# Minibinder designs against a CoA-binding domain-containing protein

Target, a CoA-binding domain-containing protein from Agaricomycetes (possibly one domain of it): MAAAAEIKKAFLSAPKYAVVGASKDQSKFGTKVLKWYLARDKDATPIHPKEDELEGITALRALTDLPDPTKTSVSIITPAKVTLGVLEQAKALSIPALWLQPGAEDEAVVKYIKENLADRVIYGGPCILVEGDSIIRSLS

Starting binder, 85 residues: DEELEEAFQLPMMLEFWKEILGDYDGEYVNMSEEESLEERKKLAKYLLKRLDEIYEEFKKKGLLTEENKELFEEIRKKAEEVINQ

Predicted complex (target, then binder):
């Protein structure tokens, strides 16, 4: 309980953000999360395997292309199979905090988190679009 | 307050679940439609388990309403449709 609240505060205290799951499709939640960061003047970079640009921002191909991975919090809005691969990269890069949006995990992803990333990952239901603003206010 | 935050999260959580239970987009994965369906079935089974856990927590905490019971049922049906394809 207290640890979960602290993880969320740590996540939103980062100087940089990356979003895995945005696309050109304006109806998709991954795109809505990227836009949520941009509306709040956060330094957010989309990670996409094919698109060169999303929402006017140059996209990177993978977390391994991040310039400052240890200062970057990562939002994940992808199918669980993709999520697992992203989490493996995040561990290797010492990404300090990750936020899985609802639906981004399955049993294998949860197992990986518990064994490798337990104190750095928000998962299991919390949504940044719902909680994010109140957390930001609490950091003042 | 934690219970109120859980109640506020439910509709959005379920909207995210509805989206992810749809067809996988080849944009992030290179899968055939058959492979995508198999992964969606695995996800749907996981989500049914999570849905039941959350429903029981809401019941115990007195957070169930007629409105959110309908949301729980809508998502359960969607997940079951995926599993039965």
């Amino acid at each position: 309980m207290a640890a979960a609240a602290e993880i969320k505060k740590a996540f939103l205290s980062a100087p940089k953000y990356a979003v895995v799951g945005a696309s050109k499709d304006q109806s998709k939640f991954g795109t809505k999360v990227l836009k949520w960061y941009l509306a709040r003047d956060k330094d957010a970079t989309p990670i996409h395997p094919k698109e060169d640009e999303l929402e006017g921002i140059t996209a990177l191909r993978a977390l391994t292309d991040l310039p400052d991975p240890t200062k970057t919090s990562v939002s994940i809005i992808t199918p669980a199979k993709v999520t697992l691969g992203v989490l493996e990269q995040a561990k290797a890069l010492s990404i300090p905090a990750l936020w899985l949006q609802p639906g981004a995990e399955d049993e294998a992803v949860v197992k990986y988190i518990k064994e490798n990333l337990a104190d750095r990952v928000i998962y299991g239901g919390p949504c940044i679009l719902v909680e994010g603003d109140s957390i930001i206010r609490s950091l003042s | 307050d934690e219970e109120l935050e859980e109640a506020f999260q439910l509709p959005m959580m379920l909207e995210f679940w509805k989206e992810i239970l749809g067809d996988y987009d080849g944009e992030y994965v290179n899968m055939s439609e058959e492979e995508s369906l198999e992964e969606r079935k695995k996800l749907a089974k996981y989500l049914l388990k999570r849905l039941d856990e959350i429903y029981e927590e809401f019941k115990k905490k007195g957070l169930l309403t007629e409105e959110n019971k309908e949301l729980f049922e809508e998502i359960r049906k969607k997940a079951e449709e995926v599993i039965n394809q």

The site consisted mostly of target loops. Binder helix 1 lay across target F29, P102 and the stretch from G125 to E131. The binder's following loop reached target G21, H48, P79 and V82, while its helix 2 met target G124 and the acidic run from E105 to E107.

All structures and outcomes were computed, not measured, with each effect judged by comparing modelled interfaces. Every design was made from the best binder so far, the incumbent, and compared with it.

1. The first design combined F16K and R50K. Binder F16 had nestled among target F29, I77, Q101, P102, C127 and L129, and R50 had hydrogen-bonded to the backbone of target G124. The variant was predicted to lose a great deal of affinity and was dropped. The pose shifted, K16 kept only target F29, and K50 grazed target E105. A charge in a largely nonpolar pocket was a plausible cause, though neither change was isolated here.

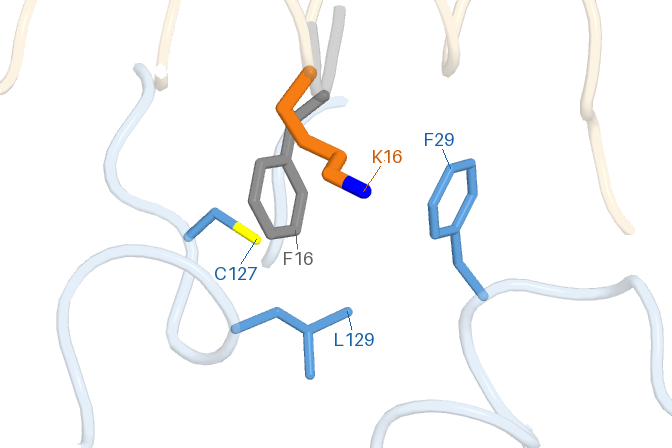
F16K beside target F29, C127 and L129, with the old binder laid onto the new pose (old side chain gray, new orange, target blue). These views use one predicted model apiece and draw its polar contacts as dashes; some don't hold up in repeat predictions, and the text doesn't count them.

2. E2D and E15F changed binder glutamates that had rested against target M1 and F29, respectively. The pair made modelled binding worse, and the starting binder remained the incumbent. D2 had no stable contact, F15 still met target F29, and binder E39 now sat near the like-charged target D106. The lost contact or that repulsion may have contributed.

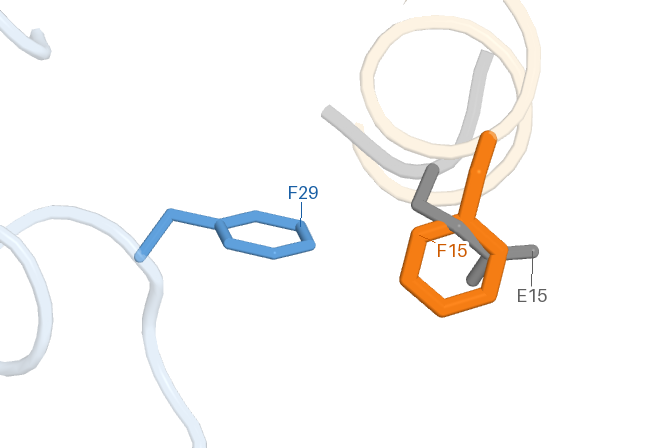
E15F beside target F29.

3. Next came Q9D and E39N. Binder Q9 had touched target P126, V130 and E131, hydrogen-bonding to E131 and the C127 backbone, while binder E39 had only brushed target K81. The prediction was a large setback, and neither change was kept. D9 retained the backbone bond but lost the one to target E131, and N39 remained peripheral. Replacing an amide donor with an acid next to another acid probably turned attraction into repulsion.

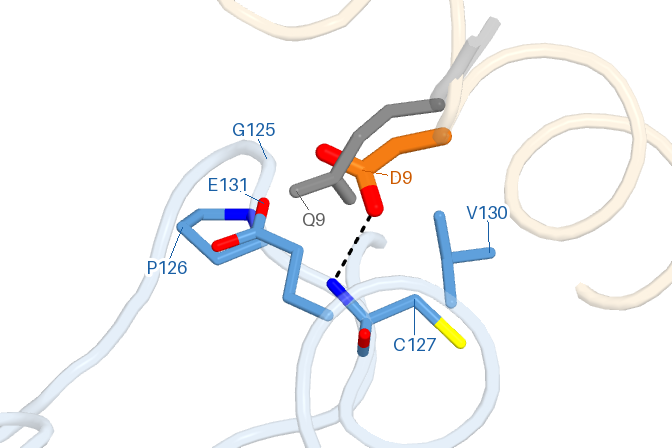
Q9D among target G125, P126, C127, V130 and E131.

4. N30E in the loop and L47Q in helix 2 replaced residues with no lasting hold on the target. The computed verdict was a gain, and this design became the incumbent. E30 formed a salt bridge with target K50, and nearby binder Y28 added contact with target V20 and a hydrogen bond to the target I47 backbone. Q47 stayed off the interface, so the new charge pair seemed the likelier explanation, although it was not tested alone.

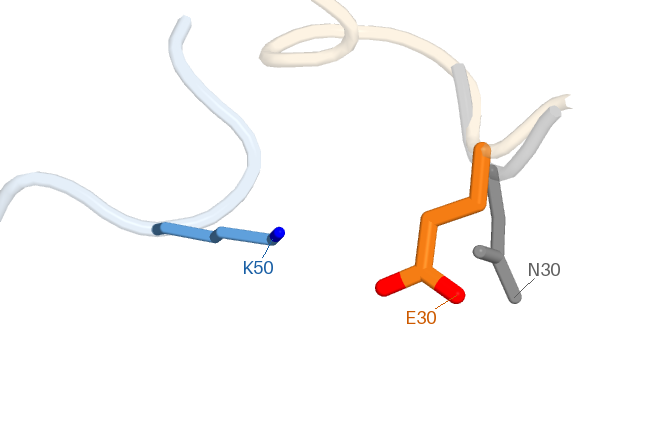
N30E beside target K50.

5. F16A and E30K altered the ring in the pocket by target F29 and the acid paired with target K50. The binder appeared to bind less tightly in the model, so design 4 stood. A16 reached only target F29 and P102, and K30 found no steady partner. Both were plausible costs, since alanine fills little space and lysine would repel target K50.

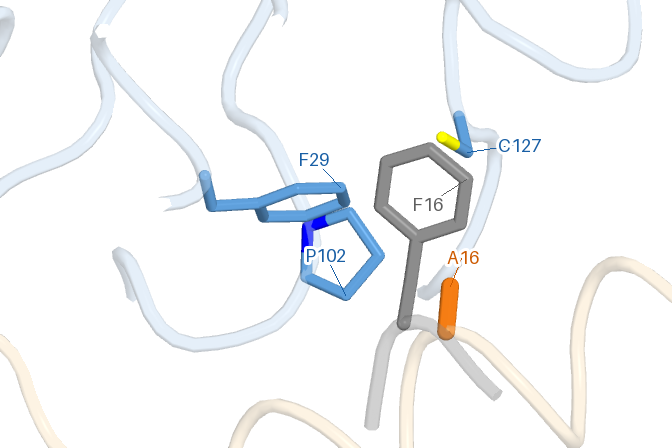
F16A near target F29, P102 and C127, with the old binder laid onto the new pose.

6. E19M was paired with E27G. Binder E19 had lain against target K28 and F29, bonding to the F29 backbone, and binder E27 had hydrogen-bonded to target H48. Predicted affinity fell sharply, and the variant was discarded. M19 kept target F29, but G27 only skimmed the surface. The pose moved, and binder Q9 lost its hydrogen bonds. Glycine may have both removed an anchor and loosened the loop, though methionine's share was unknown.

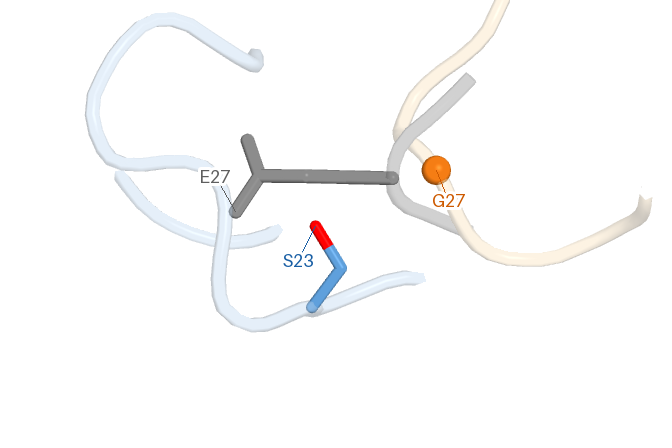
E27G near target S23, with the old binder laid onto the new pose.

7. E19D alone shortened the acid that met target K28 and F29. It made the binder bind worse in the prediction and was not retained. D19 kept its contact and backbone hydrogen bond with target F29 but no longer reached target K28. With the charge unchanged, the cost may have come from aspartate's shorter reach or its weaker tendency to form helices.

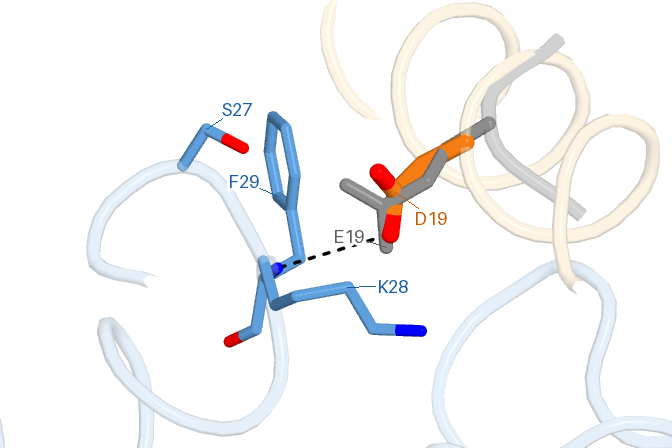
E19D beside target S27, K28 and F29.

8. L14V and F16Q both fell in helix 1, where L14 had made no stable target contact and F16 had occupied the pocket between target F29 and P102. The pair was a predicted improvement and gave the new incumbent. Q16 kept those neighbours, gave up target I77, C127 and L129, and hydrogen-bonded to target Q101. Binder M12 picked up target L129, and binder Y46 bonded to target E105. A neutral amide may have satisfied the pocket's polar side as lysine and alanine had not, but a contribution from V14 could not be excluded.

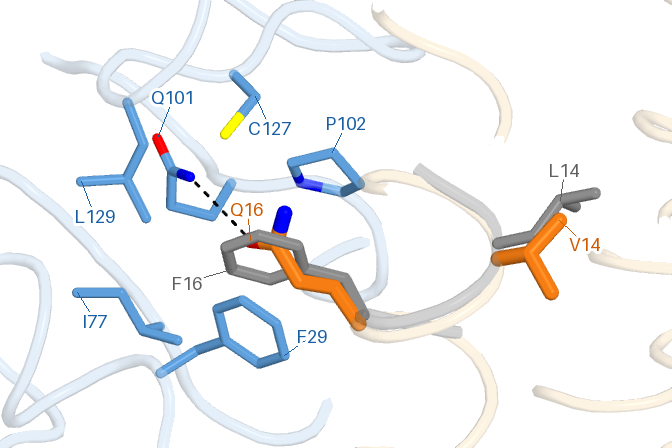
F16Q and L14V with target F29, I77, Q101, P102, C127 and L129.

9. R50K, now alone, replaced the helix 2 arginine bonded to the backbone of target G124. The computed verdict was neutral, and design 8 stayed. K50 held no steady contact, suggesting that this bond was worth little and that the loss in design 1 had come mainly from F16K.

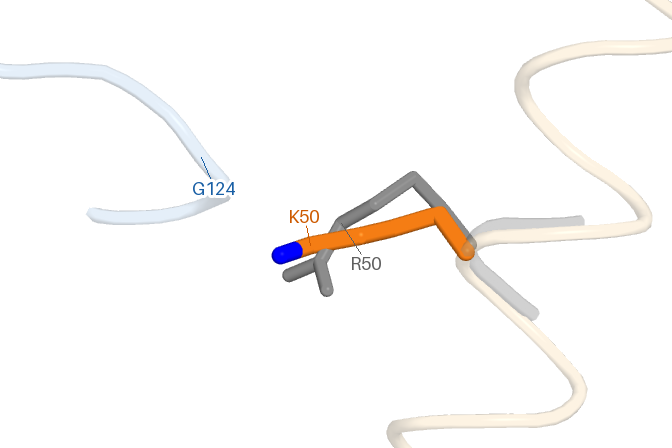
R50K beside target G124.

10. E19P came with E39D. Binder E19 had contacted target K28 and F29, and E39 had leaned on target K81 near target D106. The variant was expected to lose much of its affinity and was set aside. It could not be placed reliably on the target, leaving no contacts to interpret. Proline, which lacks a backbone amide hydrogen, may have disrupted helix 1.

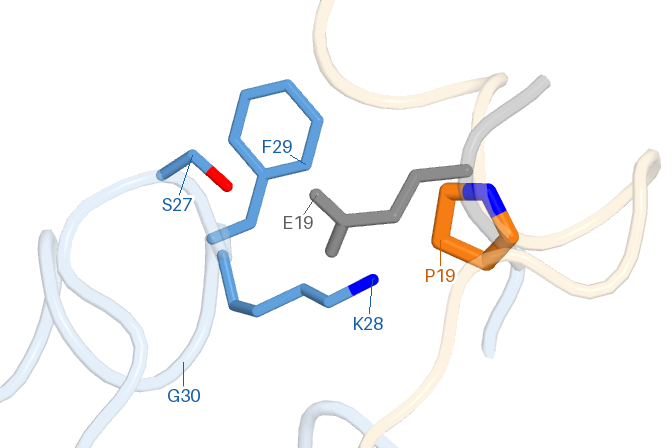
E19P with target S27, K28, F29 and G30.

11. E15D and E19Q changed helix 1 glutamates that both lay against target F29. They made little difference to modelled binding, and the incumbent was unchanged. D15 hardly reached target F29, while Q19 stayed against it and hydrogen-bonded to the target S27 backbone. Unless the changes offset each other, position 19 did not need a negative charge.

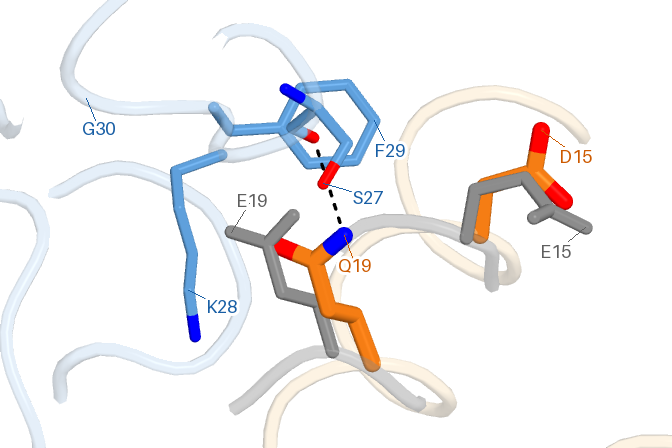
E19Q and E15D with target S27, K28, F29 and G30.

12. I20K replaced a helix 1 isoleucine that had touched target T78, P79 and G103. It was an improvement in the prediction and was carried forward. K20 kept target T78 and G103, and binder R50 settled against target G124. Lysine's long stem can pack while its charged tip stays solvated, and a positive charge might have suited the acidic target stretch beyond G103. No new salt bridge appeared, however, and the contacts did not clearly explain the gain.

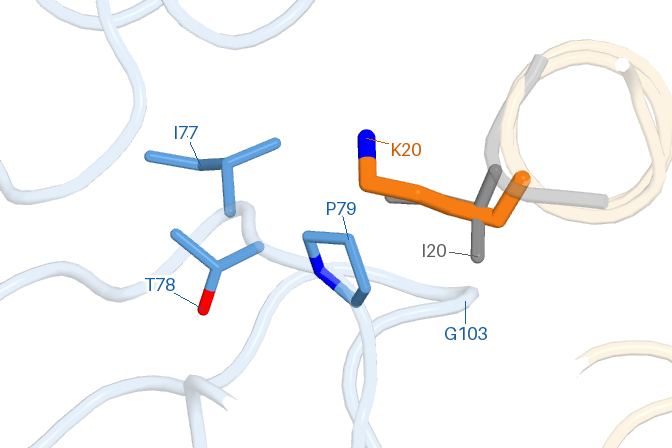
I20K among target I77, T78, P79 and G103.

13. M12Q was combined with Y28W. Binder M12 had touched target F29, C127, L129 and V130. Binder Y28 had sat among target G21, H48, P49, T78 and V82, bonding to the target backbone at G21, A22 and I47. The modelled binder appeared to bind about as tightly, and design 12 stayed. Q12 kept target C127 and V130. W28 lost the hydrogen bonds but preserved the packing and added target V20, so the larger ring may have compensated.

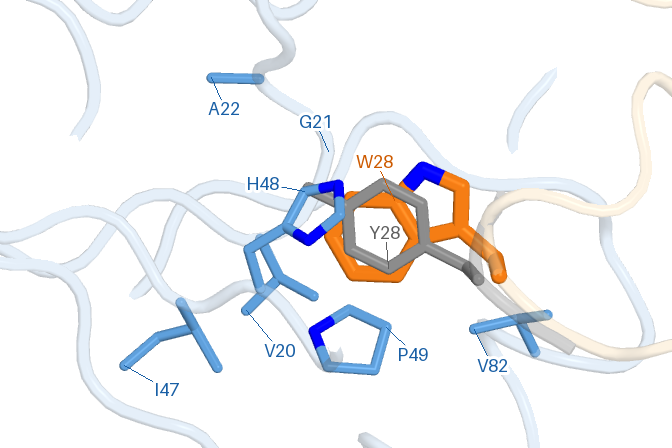
Y28W among target V20, G21, A22, I47, H48, P49 and V82.

14. Y28S and L43M changed that same loop tyrosine and a helix 2 leucine that had grazed target G103, E105 and D106. The computed verdict was a loss, and both were dropped. S28 only brushed target H48 and P49, and binder E27 traded its side-chain hold on target H48 for a backbone bond. M43 gained target P79 and A80. Together with design 13, this suggested that aromatic bulk at position 28 mattered more than a hydroxyl.

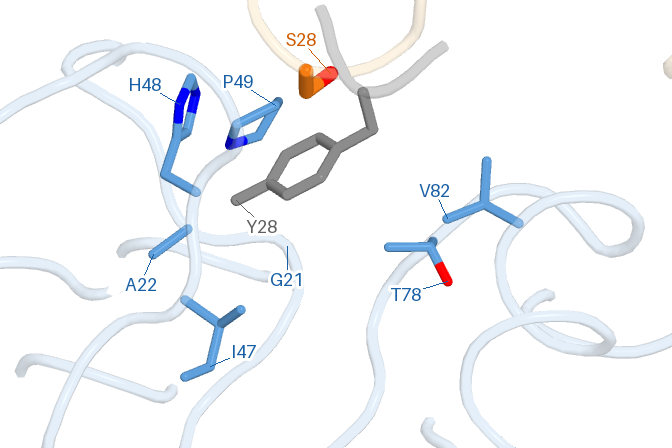
Y28S among target G21, A22, I47, H48, P49, T78 and V82.

15. K20P and K49R replaced the lysine against target T78 and G103 and the lysine salt-bridged to target E107. The variant was predicted to bind far more weakly and was rejected. R49 preserved the bridge, but P20 had no stable contact, and binder Q9 lost its packing against target C127, V130 and E131. Distortion of helix 1 by proline was the likelier cause.

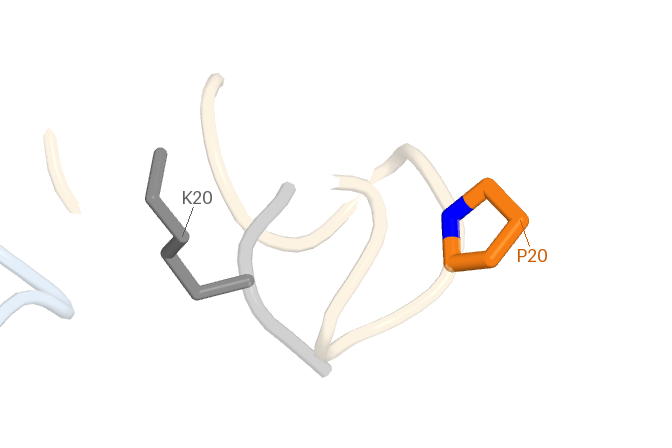
K20P, with the old binder laid onto the new pose and no target residue drawn.

16. E19L put a nonpolar side chain where glutamate had touched target K28 and bonded to the target F29 backbone. Computed binding was essentially unaltered, and the incumbent stood. L19 touched only target F29, so neither the hydrogen bond nor the target K28 contact seemed essential. Glutamate, glutamine and leucine all suit helices, which pointed to helix stability or shape as aspartate's problem in design 7.

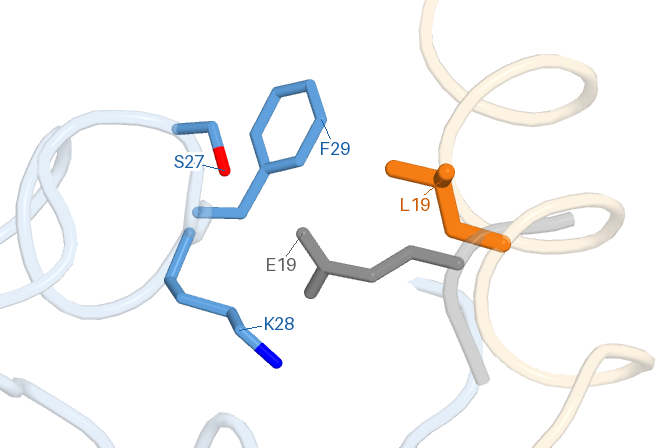
E19L beside target S27, K28 and F29.

17. Y24M exchanged the loop tyrosine resting on target P79. The prediction was a wash, and the change was not kept. M24 covered the same proline, although binder M31 lost target K81. A flexible nonpolar chain apparently served as well as a ring here.

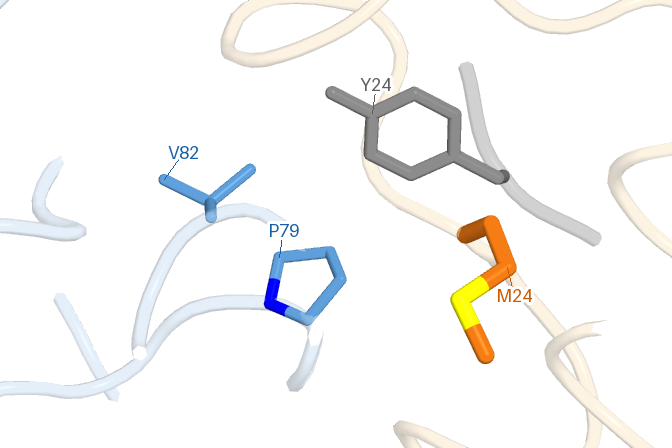
Y24M beside target P79 and V82.

18. W17R and R40K altered a helix 1 tryptophan lying against target P102 and a helix 2 arginine with no regular target partner. The computed verdict was a heavy loss, and the design was discarded. No dependable bound arrangement emerged, so contacts offered no explanation. Trading a broad ring for a charge could have harmed the interface or the binder's own fold, but W17R was not isolated.

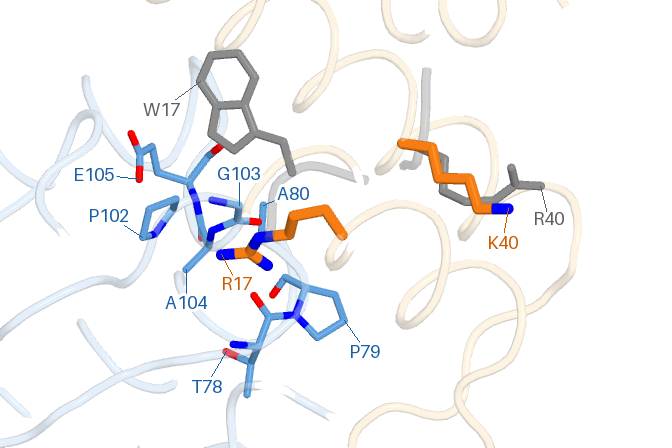
W17R and R40K laid onto the earlier design's pose, near target T78 to A80 and P102 to E105.

19. R50K was tried again, on an incumbent whose R50 now pressed against target G124 as well as bonding to its backbone. The binder appeared to bind about as tightly in the model, and arginine was retained. K50 kept the contact without the hydrogen bond, again suggesting that the bond was dispensable.

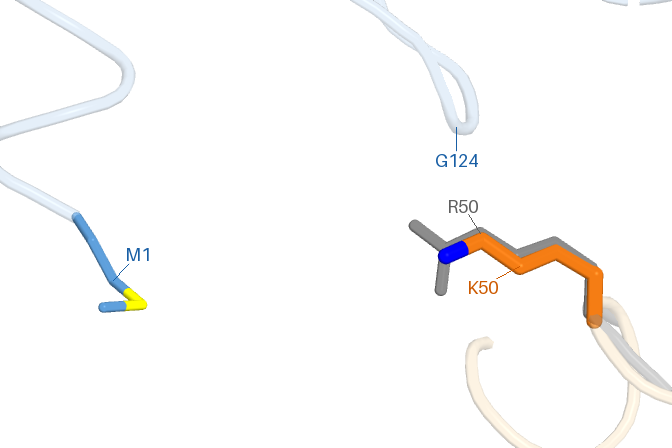
R50K with target M1 and G124.

Design 12 was the best overall, carrying L14V, F16Q, I20K, N30E and L47Q. It was predicted to bind far better than the starting binder, with a confidently modelled interface.

Final sequence: DEELEEAFQLPMMVEQWKEKLGDYDGEYVEMSEEESLEERKKLAKYQLKRLDEIYEEFKKKGLLTEENKELFEEIRKKAEEVINQ

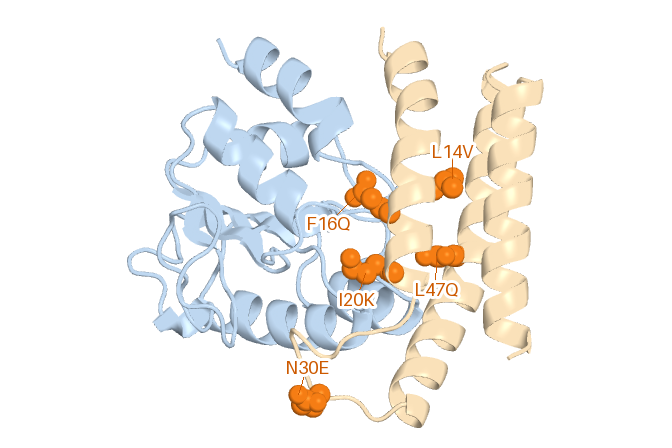
The whole final complex, with the target pale blue, the binder pale orange and side chains that differ from the start as orange spheres.

Along binder helix 1, the predictions favored neutral amides within nonpolar packing: Q9 bonding to target C127 and E131, Q16 bonding to target Q101, and W17 against target P102. Lysine was preferred to isoleucine at binder position 20, the only gain traced to a single change. Position 19 accepted glutamate, glutamine or leucine against target F29.

In the binder loop, the favored designs had a large aromatic at position 28, tyrosine or methionine at 24 over target P79, glutamate at 27 against target H48, and an acid at 30 facing target K50. In helix 2, position 50 took arginine or lysine about equally.

The predictions disfavored aspartate at binder position 19. They also disfavored designs with proline in helix 1, an acid at 9, lysine or alanine at 16, arginine at 17, glycine at 27, serine at 28 or lysine at 30, though each of those came with a second change and its individual cost remained an inference.